Student: The target is an antibiotic biosynthesis monooxygenase family protein from Actinomycetes: MLVDGGWSAGPAEPRFPEADDGGNMITEIVTMDVRLGAEEAFSSAFGEVCGLLLVSVGCRSVKLVRGVEDPSRFVAIVEWDSVESSVKNFVDTVRYMAFAARLMPYFVQDPLVEHFDDQLA

The starting nanobody, numbered sequentially along its chain, is: QVQLVESGGGLAKPGGSLRLSCVATGTVFNVLNKGWYRQAPGKDRELVAEITSDGDTLYADSVKGRFTISRDDAKNAVYLQMSDLKSEDTAVYYCNIRSLAPPGQPFRSGNYWGQGTRVTVSS

Predicted starting complex, target first:
Amino acid sequence: MLVDGGWSAGPAEPRFPEADDGGNMITEIVTMDVRLGAEEAFSSAFGEVCGLLLVSVGCRSVKLVRGVEDPSRFVAIVEWDSVESSVKNFVDTVRYMAFAARLMPYFVQDPLVEHFDDQLA
Amino acid sequence: QVQLVESGGGLAKPGGSLRLSCVATGTVFNVLNKGWYRQAPGKDRELVAEITSDGDTLYADSVKGRFTISRDDAKNAVYLQMSDLKSEDTAVYYCNIRSLAPPGQPFRSGNYWGQGTRVTVSS
């Protein structure tokens, strides 16, 4: 359980909806091929460390999906404020090293990491 | 410069045992896993066994129950105890250490490989 607690309730400022600057949201797609026989262990390990990713400033969400046609294929779908925030606030931190060290032993090759702009915004 | 040196290979009869050893001659930082692979003539190199820095192990189905991987961090070594050897275990066995790439290359890894030690199982 690691939560840097949601504090609420400073009342002083007017509340703006944080309509982000909109067109800068980035979808990160991480394609991972997991060693045969290690799929359940990998899924459990991801659950253990996904909080390291989620607490990063600029990370909005994480979803892990597993291939139906190929159950050893996994995809992480991560929403970031920007590619820069993913680098500055995760990749360049010790949390990334812990995250990578826990997960990468399960991969048959290095994952493919790609970034996409939201085209429907 | 890191070098991995394997030993312990040789000739065995079916049902016999061998113990492979691998010693690294330098420090490898940010280790992800260590393991043994093998390559029989005309075939691709395949995973035999690996062990993570957290102690988790993974074995190829063909060797489960017969082979045991272990490590000795004080000696900078990894071992493969092979029992109940079969002719299909005949191959060159390679020691492997996989580590994270240096900073600036996220989610990249590299491998160190030994030169291999030959195991021959024949009657």
């Amino acid at each position: 359980m690691l939560v840097d607690g949601g504090w609420s309730a400073g009342p002083a400022e007017p509340r703006f909806p944080e309509a982000d600057d909109g067109g800068n949201m980035i979808t990160e797609i991480v394609t991972m091929d997991v060693r045969l026989g290690a799929e359940e262990a990998f899924s459990s390990a991801f659950g253990e460390v996904c909080g390291l990713l989620l607490v990063s400033v600029g990370c909005r969400s994480v979803k892990l999906v597993r291939g139906v046609e190929d159950p050893s294929r996994f995809v992480a779908i991560v929403e970031w404020d920007s590619v820069e925030s993913s680098v500055k606030n995760f990749v360049d931190t010790v949390r990334y090293m812990a995250f990578a060290a826990r997960l990468m032993p399960y991969f048959v090759q290095d994952p493919l990491v790609e970034h996409f702009d939201d085209q429907l915004a | 410069q890191v070098q991995l040196v394997e030993s312990g290979g040789g000739l065995a009869k079916p049902g016999g045992s061998l113990r492979l050893s691998c010693v690294a001659t330098g420090t490898v930082f940010n280790v992800l896993n260590k393991g043994w692979y093998r390559q029989a003539p005309g075939k691709d190199r395949e995973l035999v066994a690996e062990i993570t820095s957290d102690g988790d192990t993974l074995y190829a189905d063909s060797v489960k129950g017969r082979f045991t991987i272990s490590r000795d961090d004080a000696k900078n070594a990894v071992y493969l105890q092979m029992s109940d050897l079969k002719s299909e275990d005949t191959a060159v066995y390679y020691c492997n250490i996989r580590s994270l790439a240096p900073p600036g290359q996220p989610f990249r890894s590299g491998n160190y490989w030994g030169q291999g030690t030959r195991v021959t199982v024949s009657s």

Tutor: The structures and effects here all come from prediction, and real binding may differ.

Student: The first mutant has L58F and A101P. Binder L58 in CDR2 rests against target R35, while binder A101 in CDR3 has no stable contact. What does the pair do to the interaction?

Tutor: It is predicted to loosen it greatly, so the starting design remains the baseline. No reliable pose emerges. Proline may restrict CDR3 unfavorably, but the two effects can't be separated.

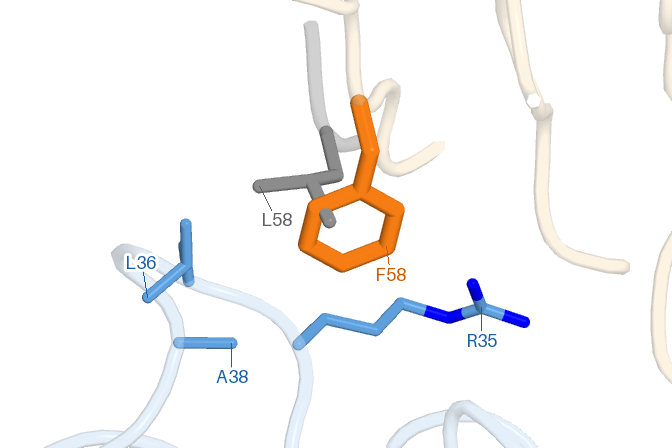
L58F near target R35, L36 and A38, with the old side chain gray, the new one orange and target residues blue. Each close-up shows one of several predicted models, with close polar atoms joined by dashes; a bond that most other predictions lack is treated as absent in the text.

Student: Take R98Y, F107V and S109K in CDR3. R98 hydrogen-bonds to the backbone of target M104, near the like charge of target R35. F107 packs against target Y96, F99 and P111 and makes a backbone hydrogen bond to Y96. S109 hydrogen-bonds to target D110. Is this a stronger binder?

Tutor: No, it is predicted to be far weaker, with no dependable placement. Three contacting side chains change together, plausibly costing both hydrogen bonds and aromatic packing.

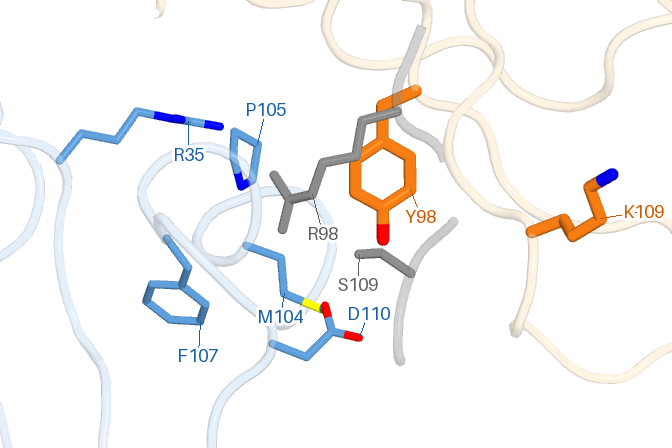
R98Y and S109K overlaid on the earlier pose, near target R35, M104 and D110.

Student: Is a mutant with D56E, L58F and P102N going to bind worse? In CDR2, D56 forms a salt bridge with target R102 and L58 touches target R35. P102 in CDR3 has no lasting contact.

Tutor: Yes, far worse in the prediction, and its position is uncertain. Losing proline might make CDR3 floppier, though nothing isolates that.

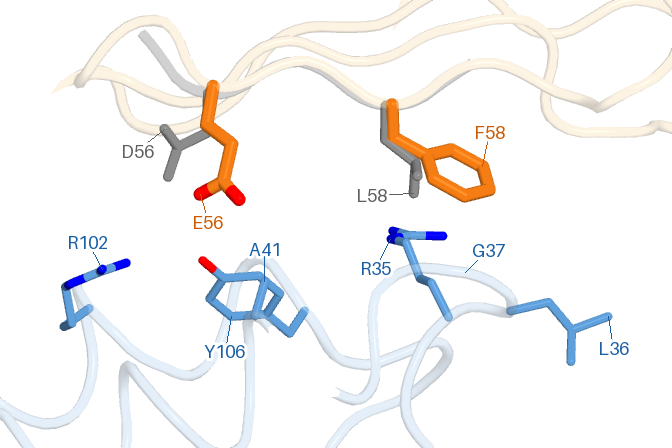
L58F and D56E overlaid on the earlier pose, near target R35, R102 and Y106.

Student: Before I order D56E, L58F and F107W together, do they hurt binding? They replace the salt bridge partner of target R102, the leucine on target R35, and the ring against target Y96, F99 and P111.

Tutor: No, they are predicted to help greatly, and this becomes the baseline. E56 trades the salt bridge for a hydrogen bond and packing with target Y106. F58 covers target R35, A38 and Y106. W107 keeps the old contacts and adds target A100, M104 and V113, so its larger ring probably fills this hydrophobic patch better. The CDR2 pair also appears in the previous mutant, which makes tryptophan a tempting explanation, but that comparison is clouded by P102N.

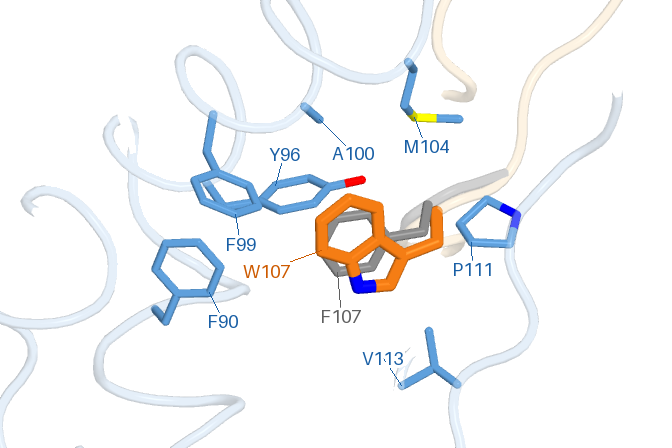
F107W among target Y96, F99, A100, M104, P111 and V113.

Student: What do D54R and G104P do to the interaction? D54 in CDR2 grazes target R102, and G104 in CDR3 has no regular partner.

Tutor: They loosen it greatly in the model. The nanobody sits differently, with R54 forming a salt bridge and a hydrogen bond to target D92, while P104 finds no steady contact. A new salt bridge apparently doesn't make up for leaving the earlier arrangement.

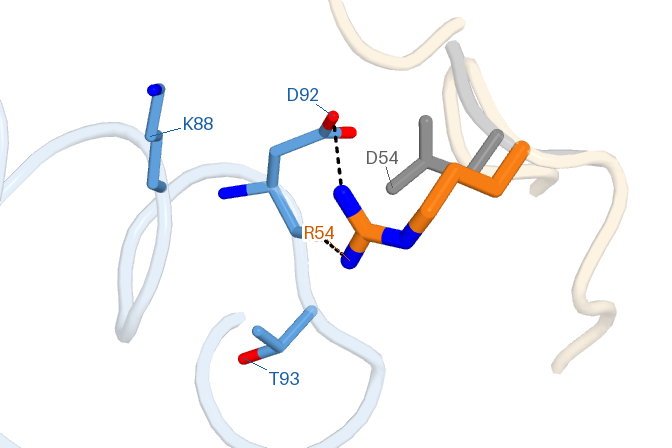
D54R near target K88, D92 and T93, with the old binder overlaid on the new pose.

Student: Do A101P and G104P make a stronger binder? Neither CDR3 residue touches the target consistently.

Tutor: No, predicted binding is weaker. P101 stays free, P104 packs on target Y96 and M97, and binder Q105 gains a backbone hydrogen bond to Y96. However, W107 loses its packing on target Y96 and M104 while picking up target V30 and M32, and binder L100 also loses M104. The prolines probably reshape the loop at the expense of its main contacts.

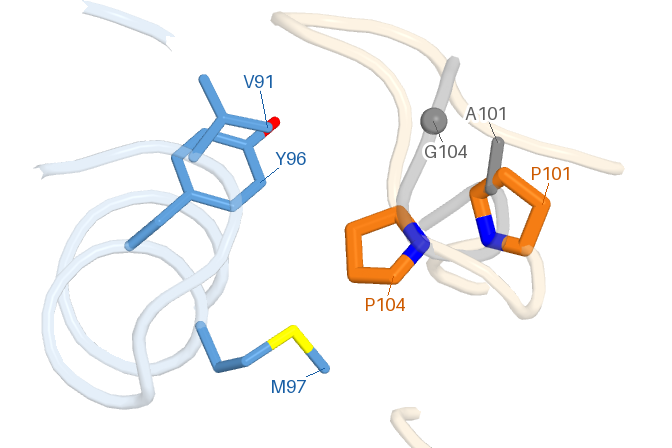
G104P and A101P near target V91, Y96 and M97, with the old binder overlaid on the new pose.

Student: Will F58H with L100I bind worse? F58 lies against target R35, A38 and Y106, and L100 in CDR3 against target A100 and M104.

Tutor: Yes, much worse by prediction, with no trustworthy pose. Histidine is smaller and more polar than phenylalanine, and isoleucine branches closer to the backbone than leucine. Either could spoil a close fit.

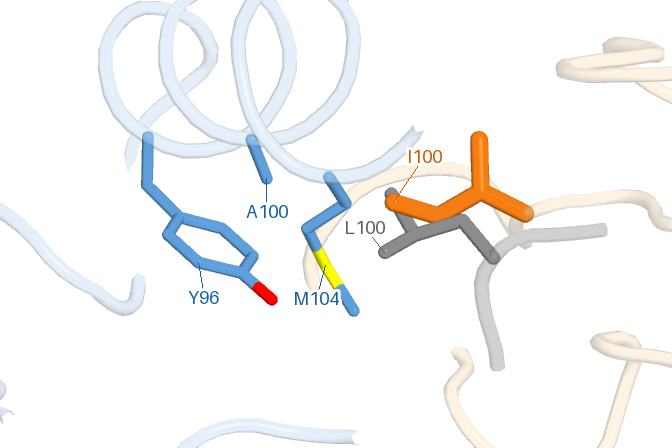
L100I overlaid on the earlier pose, near target Y96, A100 and M104.

Student: Before Q105I and W107L go on the order sheet, do they hurt? Q105 in CDR3 has no stable contact, while W107 spans the hydrophobic patch around target Y96, F99 and M104.

Tutor: Yes, predicted binding suffers badly, and the complex is poorly defined. Leucine probably cannot cover what a broad, flat ring does. That fits the earlier mutant with valine here, although both carry other substitutions.

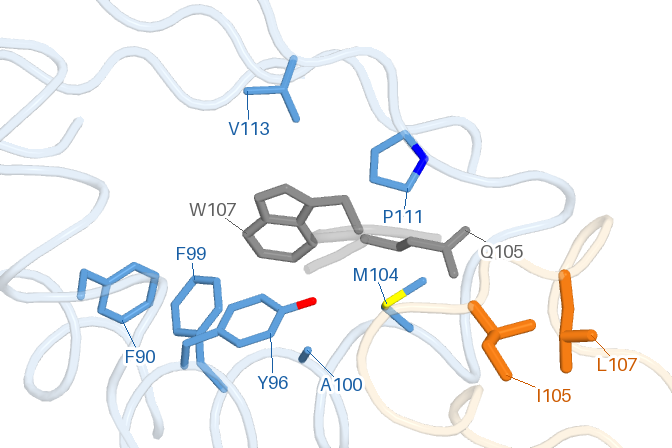
W107L and Q105I overlaid on the earlier pose, near target Y96, F99, M104 and P111.

Student: What happens to the interaction with D54R, A101P and G110D? D54 only brushes target R102, and binder A101 and G110, both in CDR3, lack steady contacts.

Tutor: It is expected to loosen greatly. There is no credible pose, so contacts can't tell us which substitution matters.

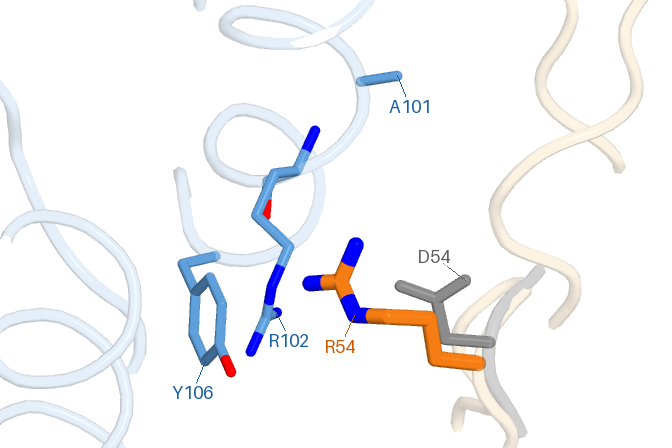
D54R overlaid on the earlier pose, near target A101, R102 and Y106.

Student: Is the L100V, R108V and S109P mutant stronger? L100 packs on target A100 and M104, R108 skims target M104, D110 and P111, and S109 hydrogen-bonds to that D110.

Tutor: No, it is modelled as far weaker and gets no reliable placement. Valine shortens the reach at position 100, and proline removes both serine's hydroxyl and its backbone NH. Either loss could contribute.

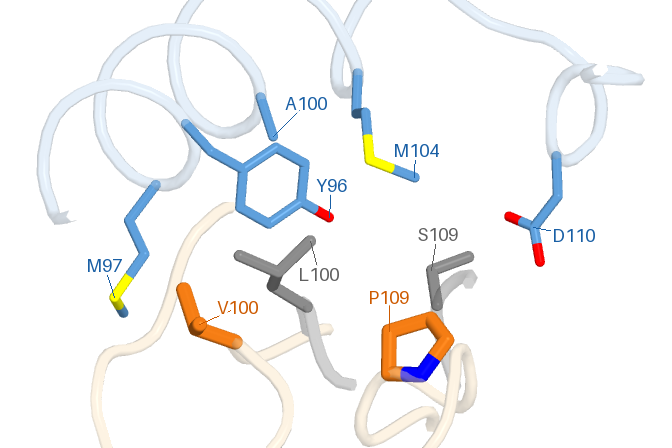
S109P and L100V overlaid on the earlier pose, near target A100, M104 and D110.

Student: Are D54S, R98T and S109D going to make binding worse? D54 is at the edge of target R102, R98 bonds to the backbone of target M104, and S109 to target D110.

Tutor: Yes, the prediction is far worse, with the pose unresolved. Threonine is probably too short to replace arginine's hydrogen bond, and aspartate at 109 would face another negative charge.

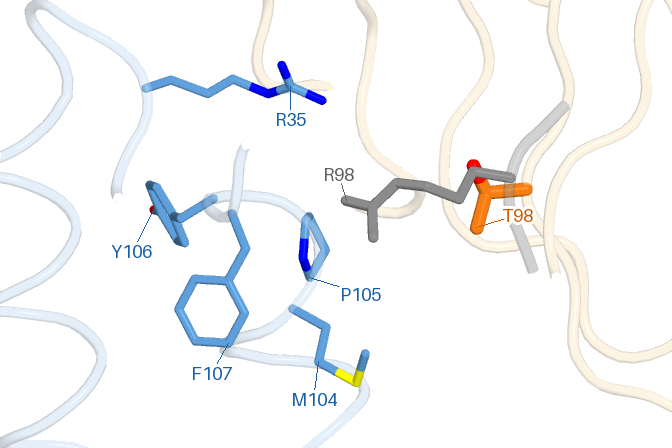
R98T overlaid on the earlier pose, near target R35, M104 and F107.

Student: Would ordering Q105M with G110D cost me binding? Neither CDR3 position holds a steady contact.

Tutor: No, the pair is predicted to help, and it joins the baseline. M105 just brushes target Y96, and binder D110 has no stable partner. The contacts don't really explain the gain.

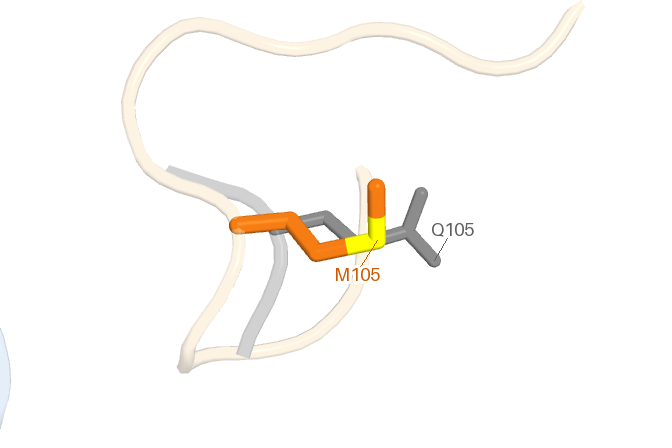
Q105M, with no target residue close enough to be drawn.

Student: On this baseline, what do D54R and G104P do? D54 still grazes target R102, and G104 is free.

Tutor: They again loosen the predicted interaction greatly. The pose shifts, R54 pairs with target D92, and P104 has no lasting contact. The improved baseline doesn't rescue this pair.

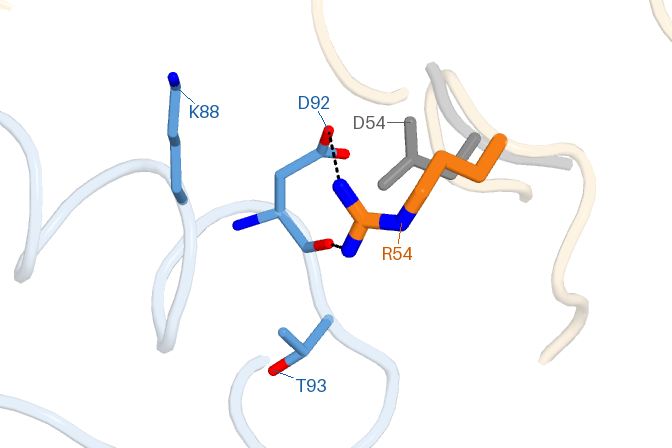
D54R beside target K88, D92 and T93, with the old binder overlaid on the new pose.

Student: Does D54R with N111R give a stronger binder? D54 has its light contact with target R102, and N111 in CDR3 has no steady one.

Tutor: No, a far weaker one in the model. The pose changes, with R54 on target D92 and R111 just reaching target W7. Since this happens without an added proline, the arginine at 54 may be encouraging the shift.

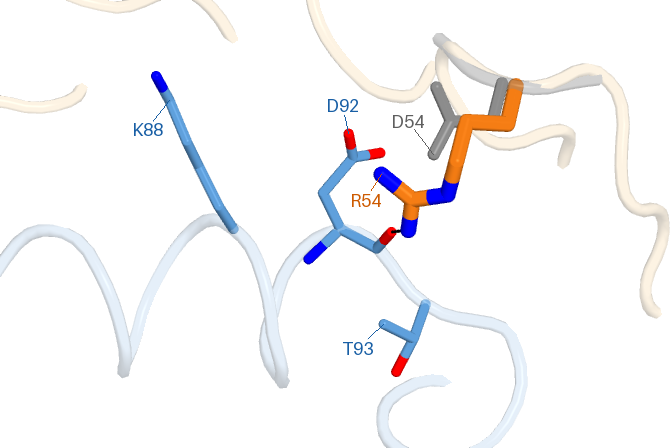
D54R and target K88, D92 and T93, with the old binder overlaid on the new pose.

Student: Will D54R with just A101P bind worse? They replace the aspartate skimming target R102 and an alanine with no regular contact.

Tutor: Yes, predicted binding is much worse. R54 again bridges to target D92 in a different pose, and P101 makes no stable contact. That pairing keeps accompanying poor outcomes.

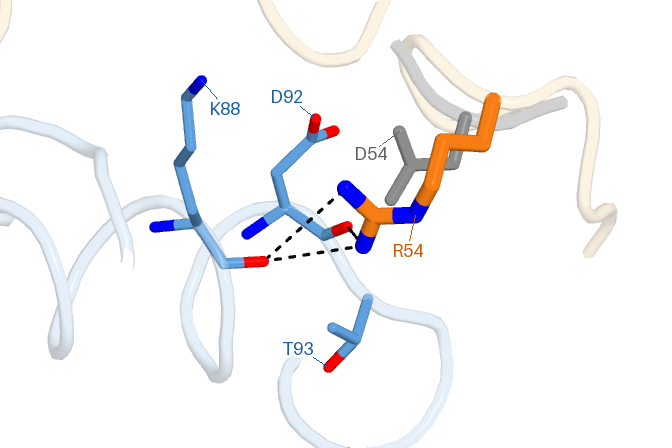
D54R close to target K88, D92 and T93, with the old binder overlaid on the new pose.

Student: Before I list F29E with D54R for ordering, do they hurt? F29 in CDR1 has no consistent contact, and D54 lightly touches target R102.

Tutor: No, they are predicted to help, and both enter the baseline. R54 now packs against target R102 despite their like charges, as arginines can by stacking. E29 has no steady target contact. Its negative charge might discourage the pose near target D92, but that is speculation. The effect of D54R seems to depend on what accompanies it.

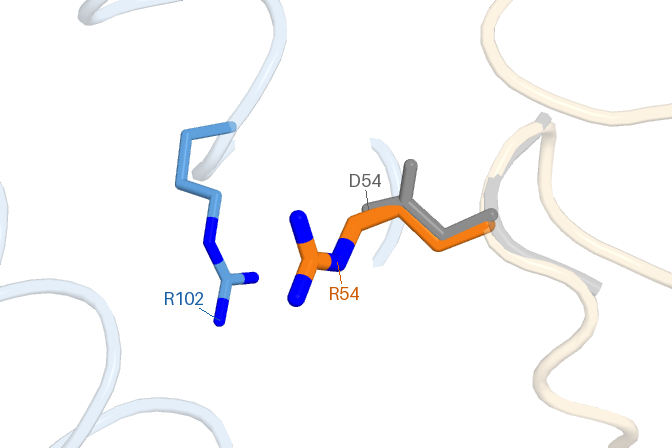
D54R next to target R102.

Student: What do S53T in CDR2 and S99T in CDR3 do to the interaction? Neither serine has a stable target contact.

Tutor: Nothing notable; the predicted interaction holds, and the baseline is unchanged. Neither threonine gains a steady contact, so there seems to be room for the extra methyl groups but no benefit.

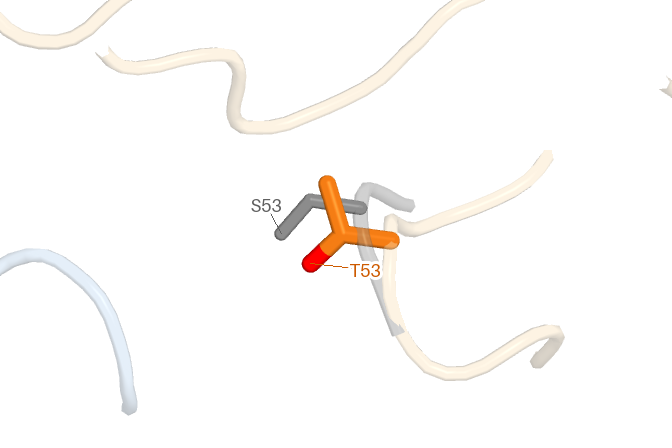
S53T, with no target residue near enough to be drawn.

Student: Which design is best overall?

Tutor: The one carrying F29E, D54R, D56E, L58F, Q105M, F107W and G110D. It has a confidently modelled interface and is predicted to bind far better than the start: QVQLVESGGGLAKPGGSLRLSCVATGTVENVLNKGWYRQAPGKDRELVAEITSRGETFYADSVKGRFTISRDDAKNAVYLQMSDLKSEDTAVYYCNIRSLAPPGMPWRSDNYWGQGTRVTVSS

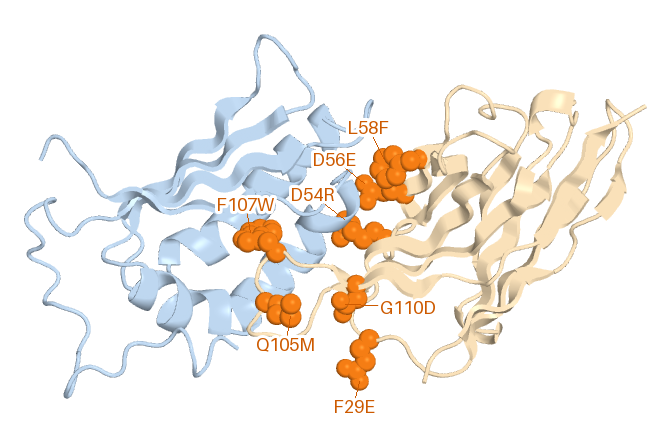
The final complex, with the target pale blue, the binder pale orange and side chains that differ from the start as orange spheres.

Student: So what does this target want from a binder?

Tutor: The predictions favor a large aromatic at binder position 107, with tryptophan covering target Y96, F99, A100, M104, F107, P111 and V113. Around it, they favor keeping leucine at 100 against target M97, A100 and M104, proline at 106 against target V91 and Y96, a long arginine at 98 bonding to the backbone of target M104 and F107, and serine at 109 bonding to target D110.

In CDR2, the favored design has F58 on target R35, A38 and Y106, E56 hydrogen-bonding to that Y106, and E50 forming a salt bridge with that R35. Binder L32, N33 and T52 gather around target P105, though these and E50 and P106 are never varied.

The predictions disfavor mutants with new CDR3 prolines, aliphatic residues at 107, or replacements at 98, 100 or 109. Arginine at 54 is favored only alongside E29, where it rests on target R102. Every mutant combines substitutions, so these preferences are firmer for the combinations than for any single residue.